The target is an HTH-type transcriptional regulator from the TACK group, or possibly one domain of it.

Target sequence: MQSQSSIEEGKNIKKPQKAGIFEENGVLYVNGDEYIIRVTSALANSTRLFILKYIKEHESDVGEIADLIKQSKANASAQIKKLEEAGLIRTTYKPGQRGVKKITVSNVKQIVINLE

Starting antibody Fv, with the heavy (H:) and light (L:) chains each numbered sequentially: VH: QVQLQQSGPGLVKPSQTLSLTCGISGDSGGKDYILLNWLRQSPSRGLEWLGRTLISDKVYNDYAVSMKSRITINPDTSRNQFSLQLNSVTPEDTAVYYCARASFEETDDAQYYFDVWGRGTLVTVSS VL: QSVLTQPPSASGTPGQRVTISCSGSSSNIGDRDVNWYQQVPGKPPKLLIYYSSNRPSGVSDRFSGSKSGTSASLAISGLQSEDEADYYCEALDSSIKEYVFGGGTKLTVL

Here is the predicted structure of the unmutated complex.
Amino acid sequence: MQSQSSIEEGKNIKKPQKAGIFEENGVLYVNGDEYIIRVTSALANSTRLFILKYIKEHESDVGEIADLIKQSKANASAQIKKLEEAGLIRTTYKPGQRGVKKITVSNVKQIVINLE
Amino acid sequence: QVQLQQSGPGLVKPSQTLSLTCGISGDSGGKDYILLNWLRQSPSRGLEWLGRTLISDKVYNDYAVSMKSRITINPDTSRNQFSLQLNSVTPEDTAVYYCARASFEETDDAQYYFDVWGRGTLVTVSS
Amino acid sequence: QSVLTQPPSASGTPGQRVTISCSGSSSNIGDRDVNWYQQVPGKPPKLLIYYSSNRPSGVSDRFSGSKSGTSASLAISGLQSEDEADYYCEALDSSIKEYVFGGGTKLTVL
């Protein structure tokens, strides 16, 4: 066997990589057609791309995102959900002024799509 | 269903440190946070909130103003436990101590409510 | 002295409607919701009403909550002997950022 790192020669059946979306050290690895479509679809929108770039520099709640994109909180929440389902952002919780706040964060610096 | 299991000694001498542990078991319903509180109850003071820990991507601790010079809450996520230490106790610290999980509806800056309680631990401070 | 004020006792006969009041201030009940807890002697408190008027699953619809201004009220309709317990109100006080409780109301049935 040679292996060329992960790829397609050397033998008649290749060991498949695990399908999914995986994050490690700021790199998002995307394997499998379903997941590639999910991630690329999430990015194929100028508003969501803008939100993603903003969140990388500013932890933000849904209200701040709604103000940023000049849309309702419901619209902002829907955009955030699509980014979250793609693994591009995540939500977390911290103390607020009146209770507990839900905020969005992203550590993703690079996306690697494996077409294999 | 989440369950809370308390342990710790029931008798502590004045000026010593009270230490209690609360274990967490059961299905949390897939939530990506844990919001845990310590409270106490005595005949003279009723129910008192002592402090909380919010465990999410970071750990956030907050304590009642009257307690914050003496109290520490220590989460141990690897063992699904959290503990209470109360330093320099006096007989006025005699109470039933409760750990409790809190929940909130995910709206803006949400107030929470204590929906799961431990069975309580009576701690007597006496020489 | 409790931050939230409750009558120390209340009573009623089976079948009656009983209300338990909880008085606070603009920094707690006036600005926040109220939660209610039932405590049977020898047991920990149990959540009865949250966010002023919501019942968790498993709590009878005989229990209802409301608030107006800086006061809240717990109502128990169709009073039953097993309702005999202590009842506590609770709210977040936004000025000190602490959760505060009433002193409790001991409900006696008959």

Every structure and outcome here is a model's prediction, plausible but unchecked by experiment.

## Mutant 1: three positions in CDR-H3

The first mutant is H:F104W + H:T107S + H:Q111E. H:Phe104 packs against Tyr93 and Val100 of the target (whose residues carry no prefix). H:Thr107 has no steady contact, and H:Gln111 brushes Gly99.

It ranks better than the starting design and becomes the current lead. H:Trp104 keeps both partners, H:Ser107 grazes Lys102, and H:Glu111 grazes Arg98. Nearby, H:Asp108 gains a backbone-to-backbone hydrogen bond with Lys102. The broader ring may cover Tyr93 and Val100 more fully, though the three changes share the credit.

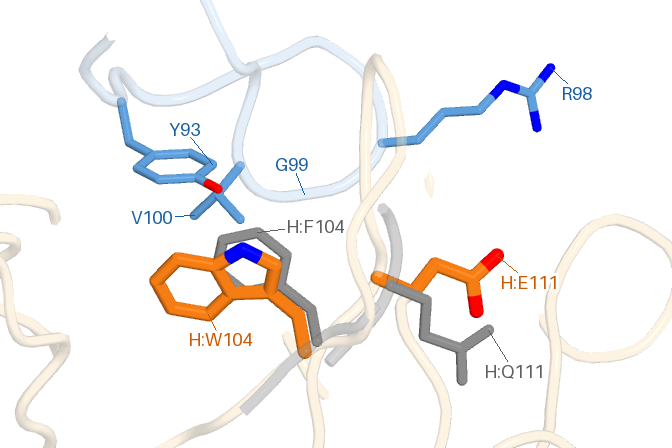
H:F104W and H:Q111E beside Tyr93, Arg98, Gly99 and Val100, with old side chains in gray, new ones in orange and target residues in blue. Here and below, any dashes link polar atoms that lie close in one sampled model; a bond that most other predictions lack is treated as absent in the text.

## Mutant 2: the aromatics around Val100

H:W104V + H:Y112W shrinks one side chain and enlarges another. H:Trp104 lies against Tyr93 and Val100, and H:Tyr112 against Gly99 and Val100.

This pair ranks worse than the current lead. H:Trp112 keeps the tyrosine's contacts, but H:Val104 loses Tyr93 and hardly reaches Val100. H:Asp108 also gives up its backbone bond and sits near the like-charged Asp61. Valine is probably too short to span this patch.

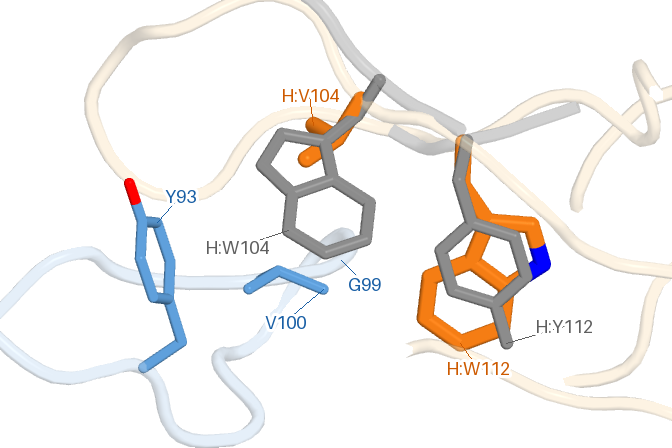
H:W104V and H:Y112W with Tyr93, Gly99 and Val100.

## Mutant 3: rings at H:54 and H:110

Next comes H:L54W + H:A110Y. H:Leu54, in CDR-H2, rests on the strand residues Tyr93, Lys94 and Pro95, while H:Ala110 hydrogen-bonds to Val100, backbone to backbone.

The mutant ranks far worse, and the model cannot place it on the target with confidence. Both positions lie close against target strands, so either large ring could be crowding the interface.

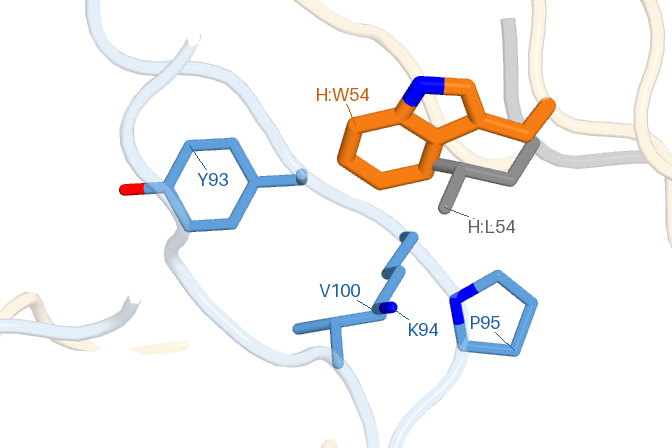
H:L54W, laid onto the current lead's pose, with Tyr93, Lys94, Pro95 and Val100.

## Mutant 4: CDR-H2 and the Arg98 loop

In H:R52V + H:Y60E + H:D109W, the outgoing H:Arg52 skims Pro95 and H:Tyr60 packs on Lys94 and Pro95. H:Asp109 nestles into the target's loop, hydrogen-bonding to the backbone of Gln97, Arg98 and Gly99.

The combination ranks far worse, with no reliable pose. Tryptophan cannot accept hydrogen bonds as a carboxylate does, and glutamate offers proline no flat face. Either loss could matter.

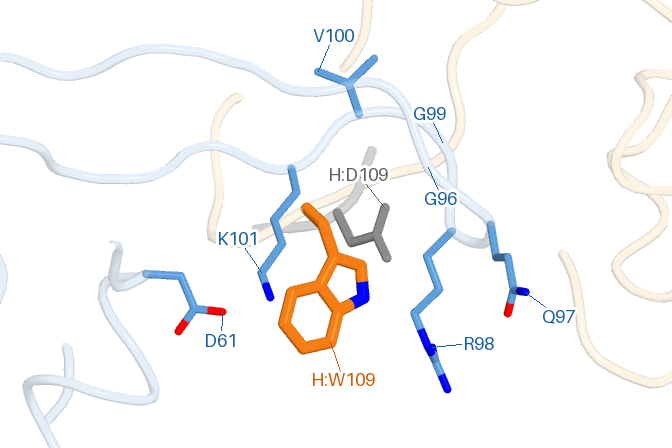
H:D109W near Asp61 and the stretch from Gly96 to Lys101.

## Mutant 5: two serines and a tryptophan

H:G29S + H:V59W + L:R32S alters two heavy-chain residues that have no steady target contact. The third, L:Arg32 in CDR-L1, presses against Arg98, positive charge beside positive charge.

The ranking stays about the same, and the current lead stands. L:Ser32 hydrogen-bonds to Arg98, as does the backbone of L:Asp31, while the heavy-chain positions remain out of contact. Relief from repulsion may be offset by lost packing.

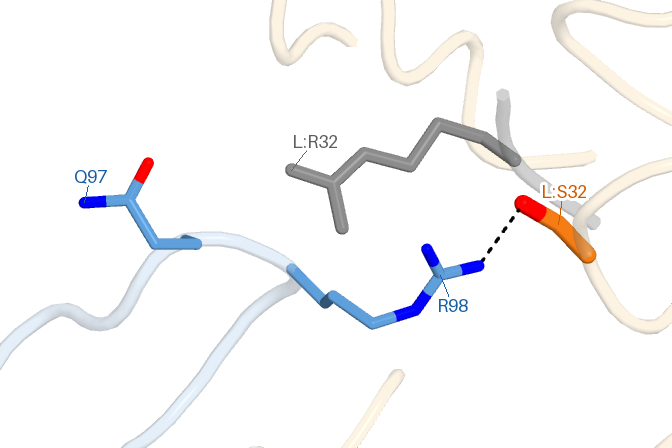
L:R32S beside Gln97 and Arg98.

## Mutant 6: neighboring aspartates

This mutant is H:D108F + H:D109Q + L:K97N. H:Asp108 pairs with the backbone of Lys102, H:Asp109 holds the Gln97–Gly99 loop, and L:Lys97 lightly touches Gln97.

It ranks worse. H:Phe108 and L:Asn97 make no steady contact, H:Gln109 only grazes Arg98, and H:Glu106 loses its salt bridge to Lys102. A short carboxylate suits a loop's backbone NH groups, and the longer, neutral glutamine seems a poor substitute, though its effect isn't isolated.

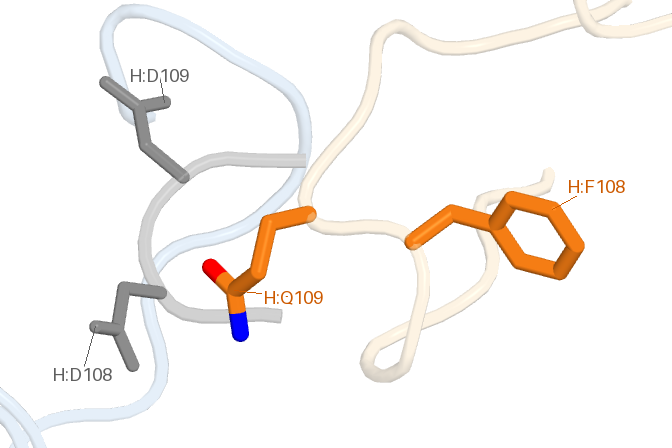
H:D108F and H:D109Q, with the earlier binder laid onto the new pose and no target residues drawn.

## Mutant 7: a charge off each chain

H:E106V + L:R32Q neutralizes two residues. H:Glu106 hydrogen-bonds to Tyr93 and forms a salt bridge with Lys102, and L:Arg32 leans on Arg98.

The result ranks worse than the current lead. H:Val106 has no steady partner, and L:Gln32 scarcely meets Arg98. Both sites give up contact and get nothing in return, which may outweigh removing the repulsion.

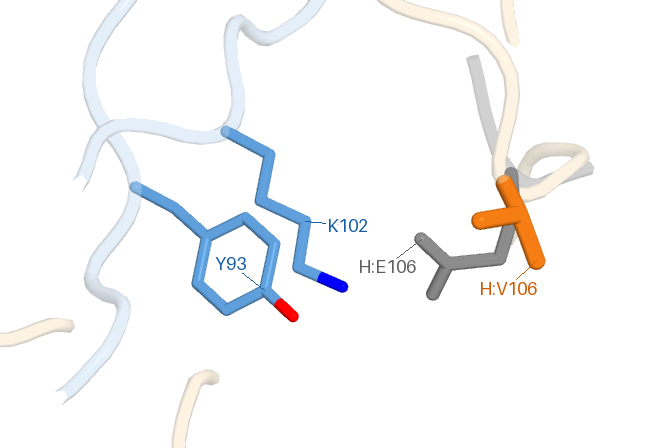
H:E106V with Tyr93 and Lys102.

## Mutant 8: two acids

H:W104D + L:R32E puts negative charge in place of the ring on Tyr93 and Val100, and of the arginine facing Arg98.

This one ranks far worse. L:Glu32 does form a salt bridge with Arg98, but H:Asp104 loses the tryptophan's contacts, and H:Asp57 loses its salt bridge to Arg90. A small, charged residue at a largely nonpolar patch is the likelier cause.

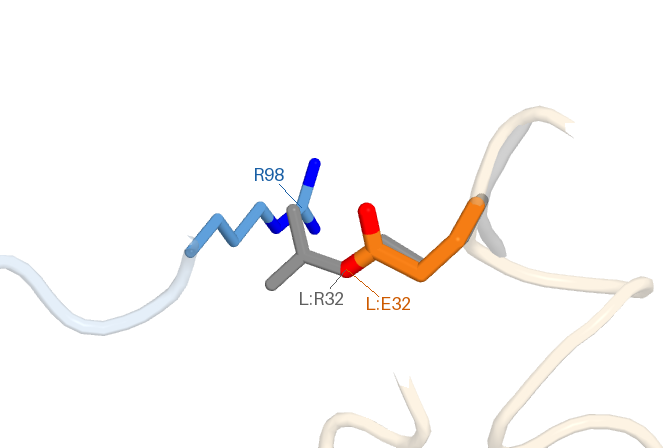
L:R32E beside Arg98, with the earlier binder laid onto the new pose.

## Mutant 9: three swaps of similar size

H:L54N + H:S107T + L:R32K replaces the leucine on Tyr93, Lys94 and Pro95, the serine grazing Lys102, and the arginine against Arg98.

Modest as they look, these changes rank far worse and leave the pose uncertain. The starting design already had H:Thr107, and lysine keeps arginine's charge, so suspicion falls on H:Asn54. Its polar amide is a poor match for leucine's nonpolar contacts.

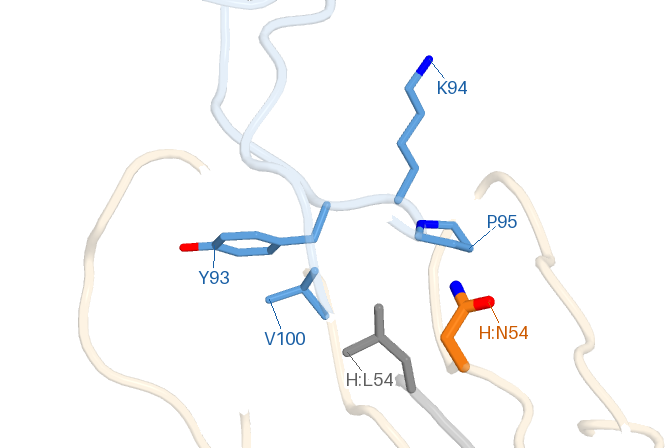
H:L54N with Tyr93, Lys94, Pro95 and Val100.

## Mutant 10: CDR-H1 and CDR-H3

H:Y33L + H:S107W removes a ring that packs on Tyr93 and adds one where serine just reaches Lys102.

The mutant ranks worse. H:Leu33 falls out of contact, although H:Ile34 now meets Tyr93, and H:Trp107 only skims Val62 and Ser77. The backbone bonds from H:Asp108 to Lys102 and from H:Ala110 to Val100 both disappear, suggesting that the bulky tryptophan pulls CDR-H3 off that strand.

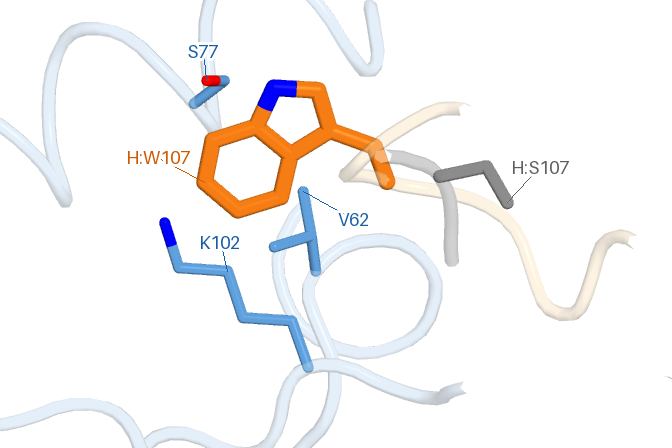
H:S107W among Val62, Ser77 and Lys102.

## Mutant 11: three aromatic positions

H:Y33V + H:Y60F + H:W104L trims the residues lying on Tyr93 (H:Tyr33), on Lys94 and Pro95 (H:Tyr60), and on Tyr93 and Val100 (H:Trp104).

Together they rank worse. H:Phe60 packs as tyrosine did, so those contacts appear not to need the hydroxyl. H:Val33 has no steady contact, and H:Leu104 keeps only Val100. Tyr93 thus loses both aromatic neighbors, a plausible source of the drop.

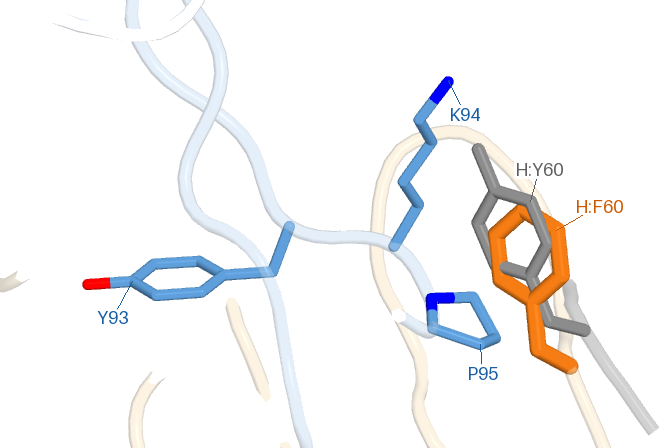
H:Y60F with Tyr93, Lys94 and Pro95.

## Mutant 12: revisiting H:54 and H:109

H:L54Y + H:D109E enlarges the leucine on Tyr93, Lys94 and Pro95, and lengthens the aspartate bonded to the Gln97–Gly99 backbone.

It ranks far worse, and no dependable pose emerges. Tyrosine may not fit the leucine's space, and glutamate may overshoot the loop despite having the same charge. The pair can't tell us which matters more.

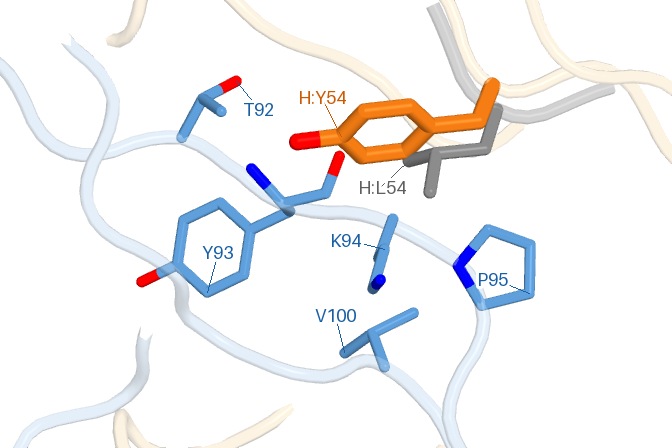
H:L54Y, laid onto the current lead's pose, with Thr92 through Pro95 and Val100.

## Mutant 13: moving the rings around

Here the changes are H:D57Y + H:W104A + H:E111Y. H:Asp57 forms a salt bridge with Arg90 and packs on Thr92, H:Trp104 covers Tyr93 and Val100, and H:Glu111 brushes Arg98.

The trio ranks far worse, without a trustworthy pose. Alanine would leave most of the tryptophan's space empty, in line with earlier losses at H:104, but either new tyrosine could contribute.

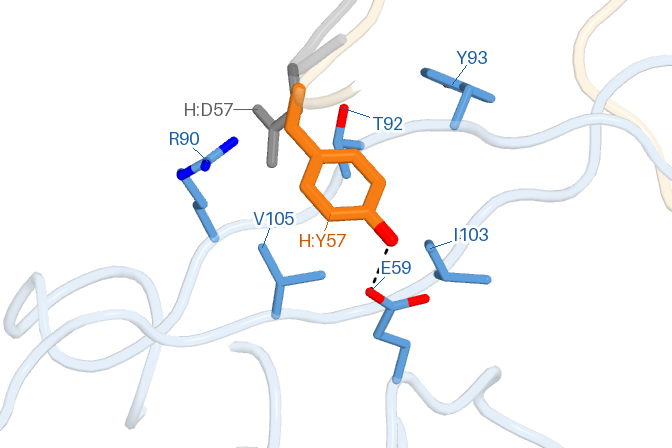
H:D57Y near Glu59, Arg90, Thr92, Tyr93, Ile103 and Val105.

## Mutant 14: revisiting H:106 and L:32

H:E106P + L:R32F replaces the glutamate bonded to Tyr93 and Lys102, along with the arginine pressed against Arg98.

This pair ranks better and takes over as the current lead. L:Phe32 packs on Arg98 without the repulsion, and an aromatic face is a natural partner for arginine. H:Pro106 only grazes Tyr93, so the glutamate's bonds are dispensable here. Proline may steady CDR-H3 in a way valine did not, but neither change is tested alone.

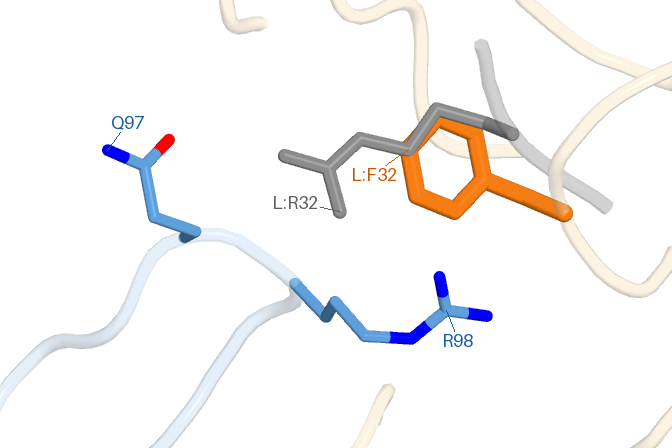
L:R32F beside Gln97 and Arg98.

## Mutant 15: H:33 on its own

H:Y33V returns as a single change, replacing the CDR-H1 tyrosine that packs on Tyr93.

It ranks about level with the current lead and is not kept. This time H:Val33 does pack on Tyr93, and H:Leu54 picks up Val100. With H:Trp104 present, a ring at H:33 seems optional, which hints that mutant 11 suffered more from losing the tryptophan.

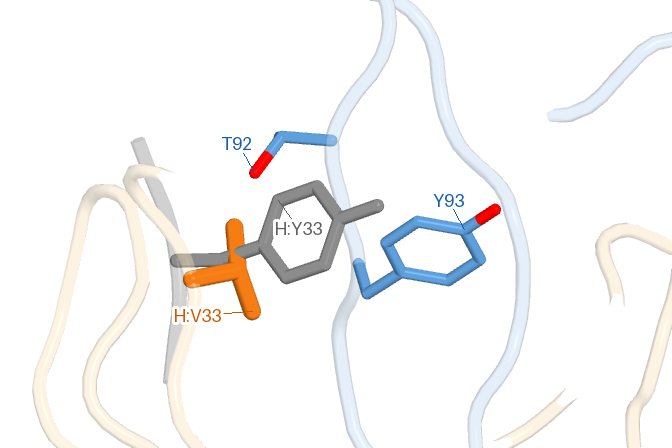
H:Y33V with Thr92 and Tyr93.

## Mutant 16: H:54 on its own

H:L54V shortens the leucine resting on Tyr93, Lys94 and Pro95 by one carbon.

That alone makes the design rank far worse. H:Val54 retains only Pro95. Being nonpolar is evidently not enough: together with the tryptophan, tyrosine and asparagine mutants, this suggests the site needs leucine's reach and shape too.

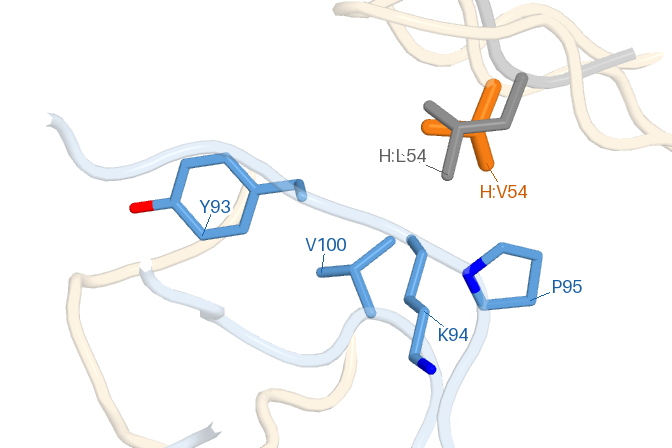
H:L54V with Tyr93, Lys94, Pro95 and Val100.

## Mutant 17: H:57 on its own

H:D57L makes a charged CDR-H2 residue nonpolar. In the current lead, H:Asp57 forms a salt bridge with Arg90 and packs on Thr92 and Val105.

The mutant ranks better and becomes the current lead. H:Leu57 packs on Glu59 and Val105, while H:Asp32 gains a hydrogen bond to Thr92 and now supplies a salt bridge to Arg90. Leucine probably suits Val105 better and avoids putting an acid near Glu59.

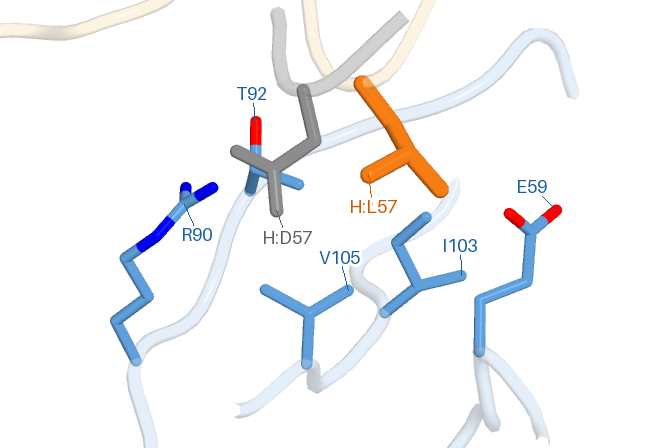
H:D57L among Glu59, Arg90, Thr92, Ile103 and Val105.

## What this target wants

The best design overall is mutant 17, carrying H:D57L + H:F104W + H:E106P + H:T107S + H:Q111E + L:R32F. It ranks far better than the start, and its predicted interface is moderately confident.

Final sequence: VH: QVQLQQSGPGLVKPSQTLSLTCGISGDSGGKDYILLNWLRQSPSRGLEWLGRTLISLKVYNDYAVSMKSRITINPDTSRNQFSLQLNSVTPEDTAVYYCARASWEPSDDAEYYFDVWGRGTLVTVSS VL: QSVLTQPPSASGTPGQRVTISCSGSSSNIGDFDVNWYQQVPGKPPKLLIYYSSNRPSGVSDRFSGSKSGTSASLAISGLQSEDEADYYCEALDSSIKEYVFGGGTKLTVL

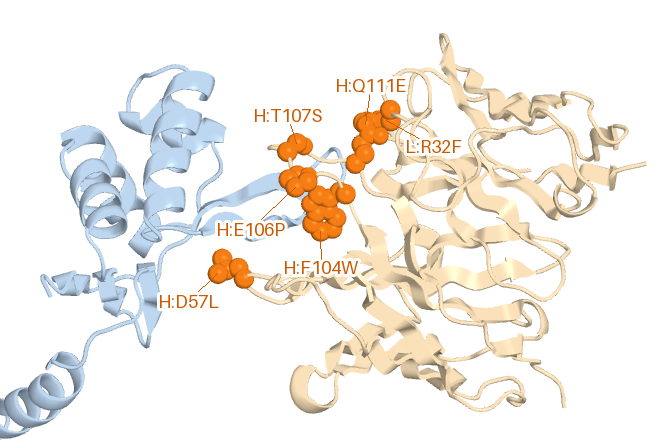
The whole final complex, with the target in pale blue, the binder in pale orange and side chains that differ from the start as orange spheres.

The predictions favor close packing on the strands around Tyr93 and Val100. That means leucine at H:54 and an aromatic at H:60 against Lys94 and Pro95, a large ring at H:104 across Tyr93 and Val100, and leucine at H:57 against Val105. H:33 is more forgiving.

They also favor a CDR-H3 whose backbone pairs with Val100 and Lys102 through H:Ala110 and H:Asp108, with a small residue at H:107 and proline accepted at H:106. Arg98 is best met by an aromatic at L:32 and the acids H:Asp109 and H:Glu111, though evidence for all these comes from combined changes.

The things to avoid, by these predictions, are replacing H:Leu54 or H:Asp109, shrinking H:Trp104, and adding bulk where CDR-H3 meets the strand. Salt bridges alone are a poor guide: both later improvements replace a residue that made one, and a mutant that gains one with Arg98 still ranks far worse.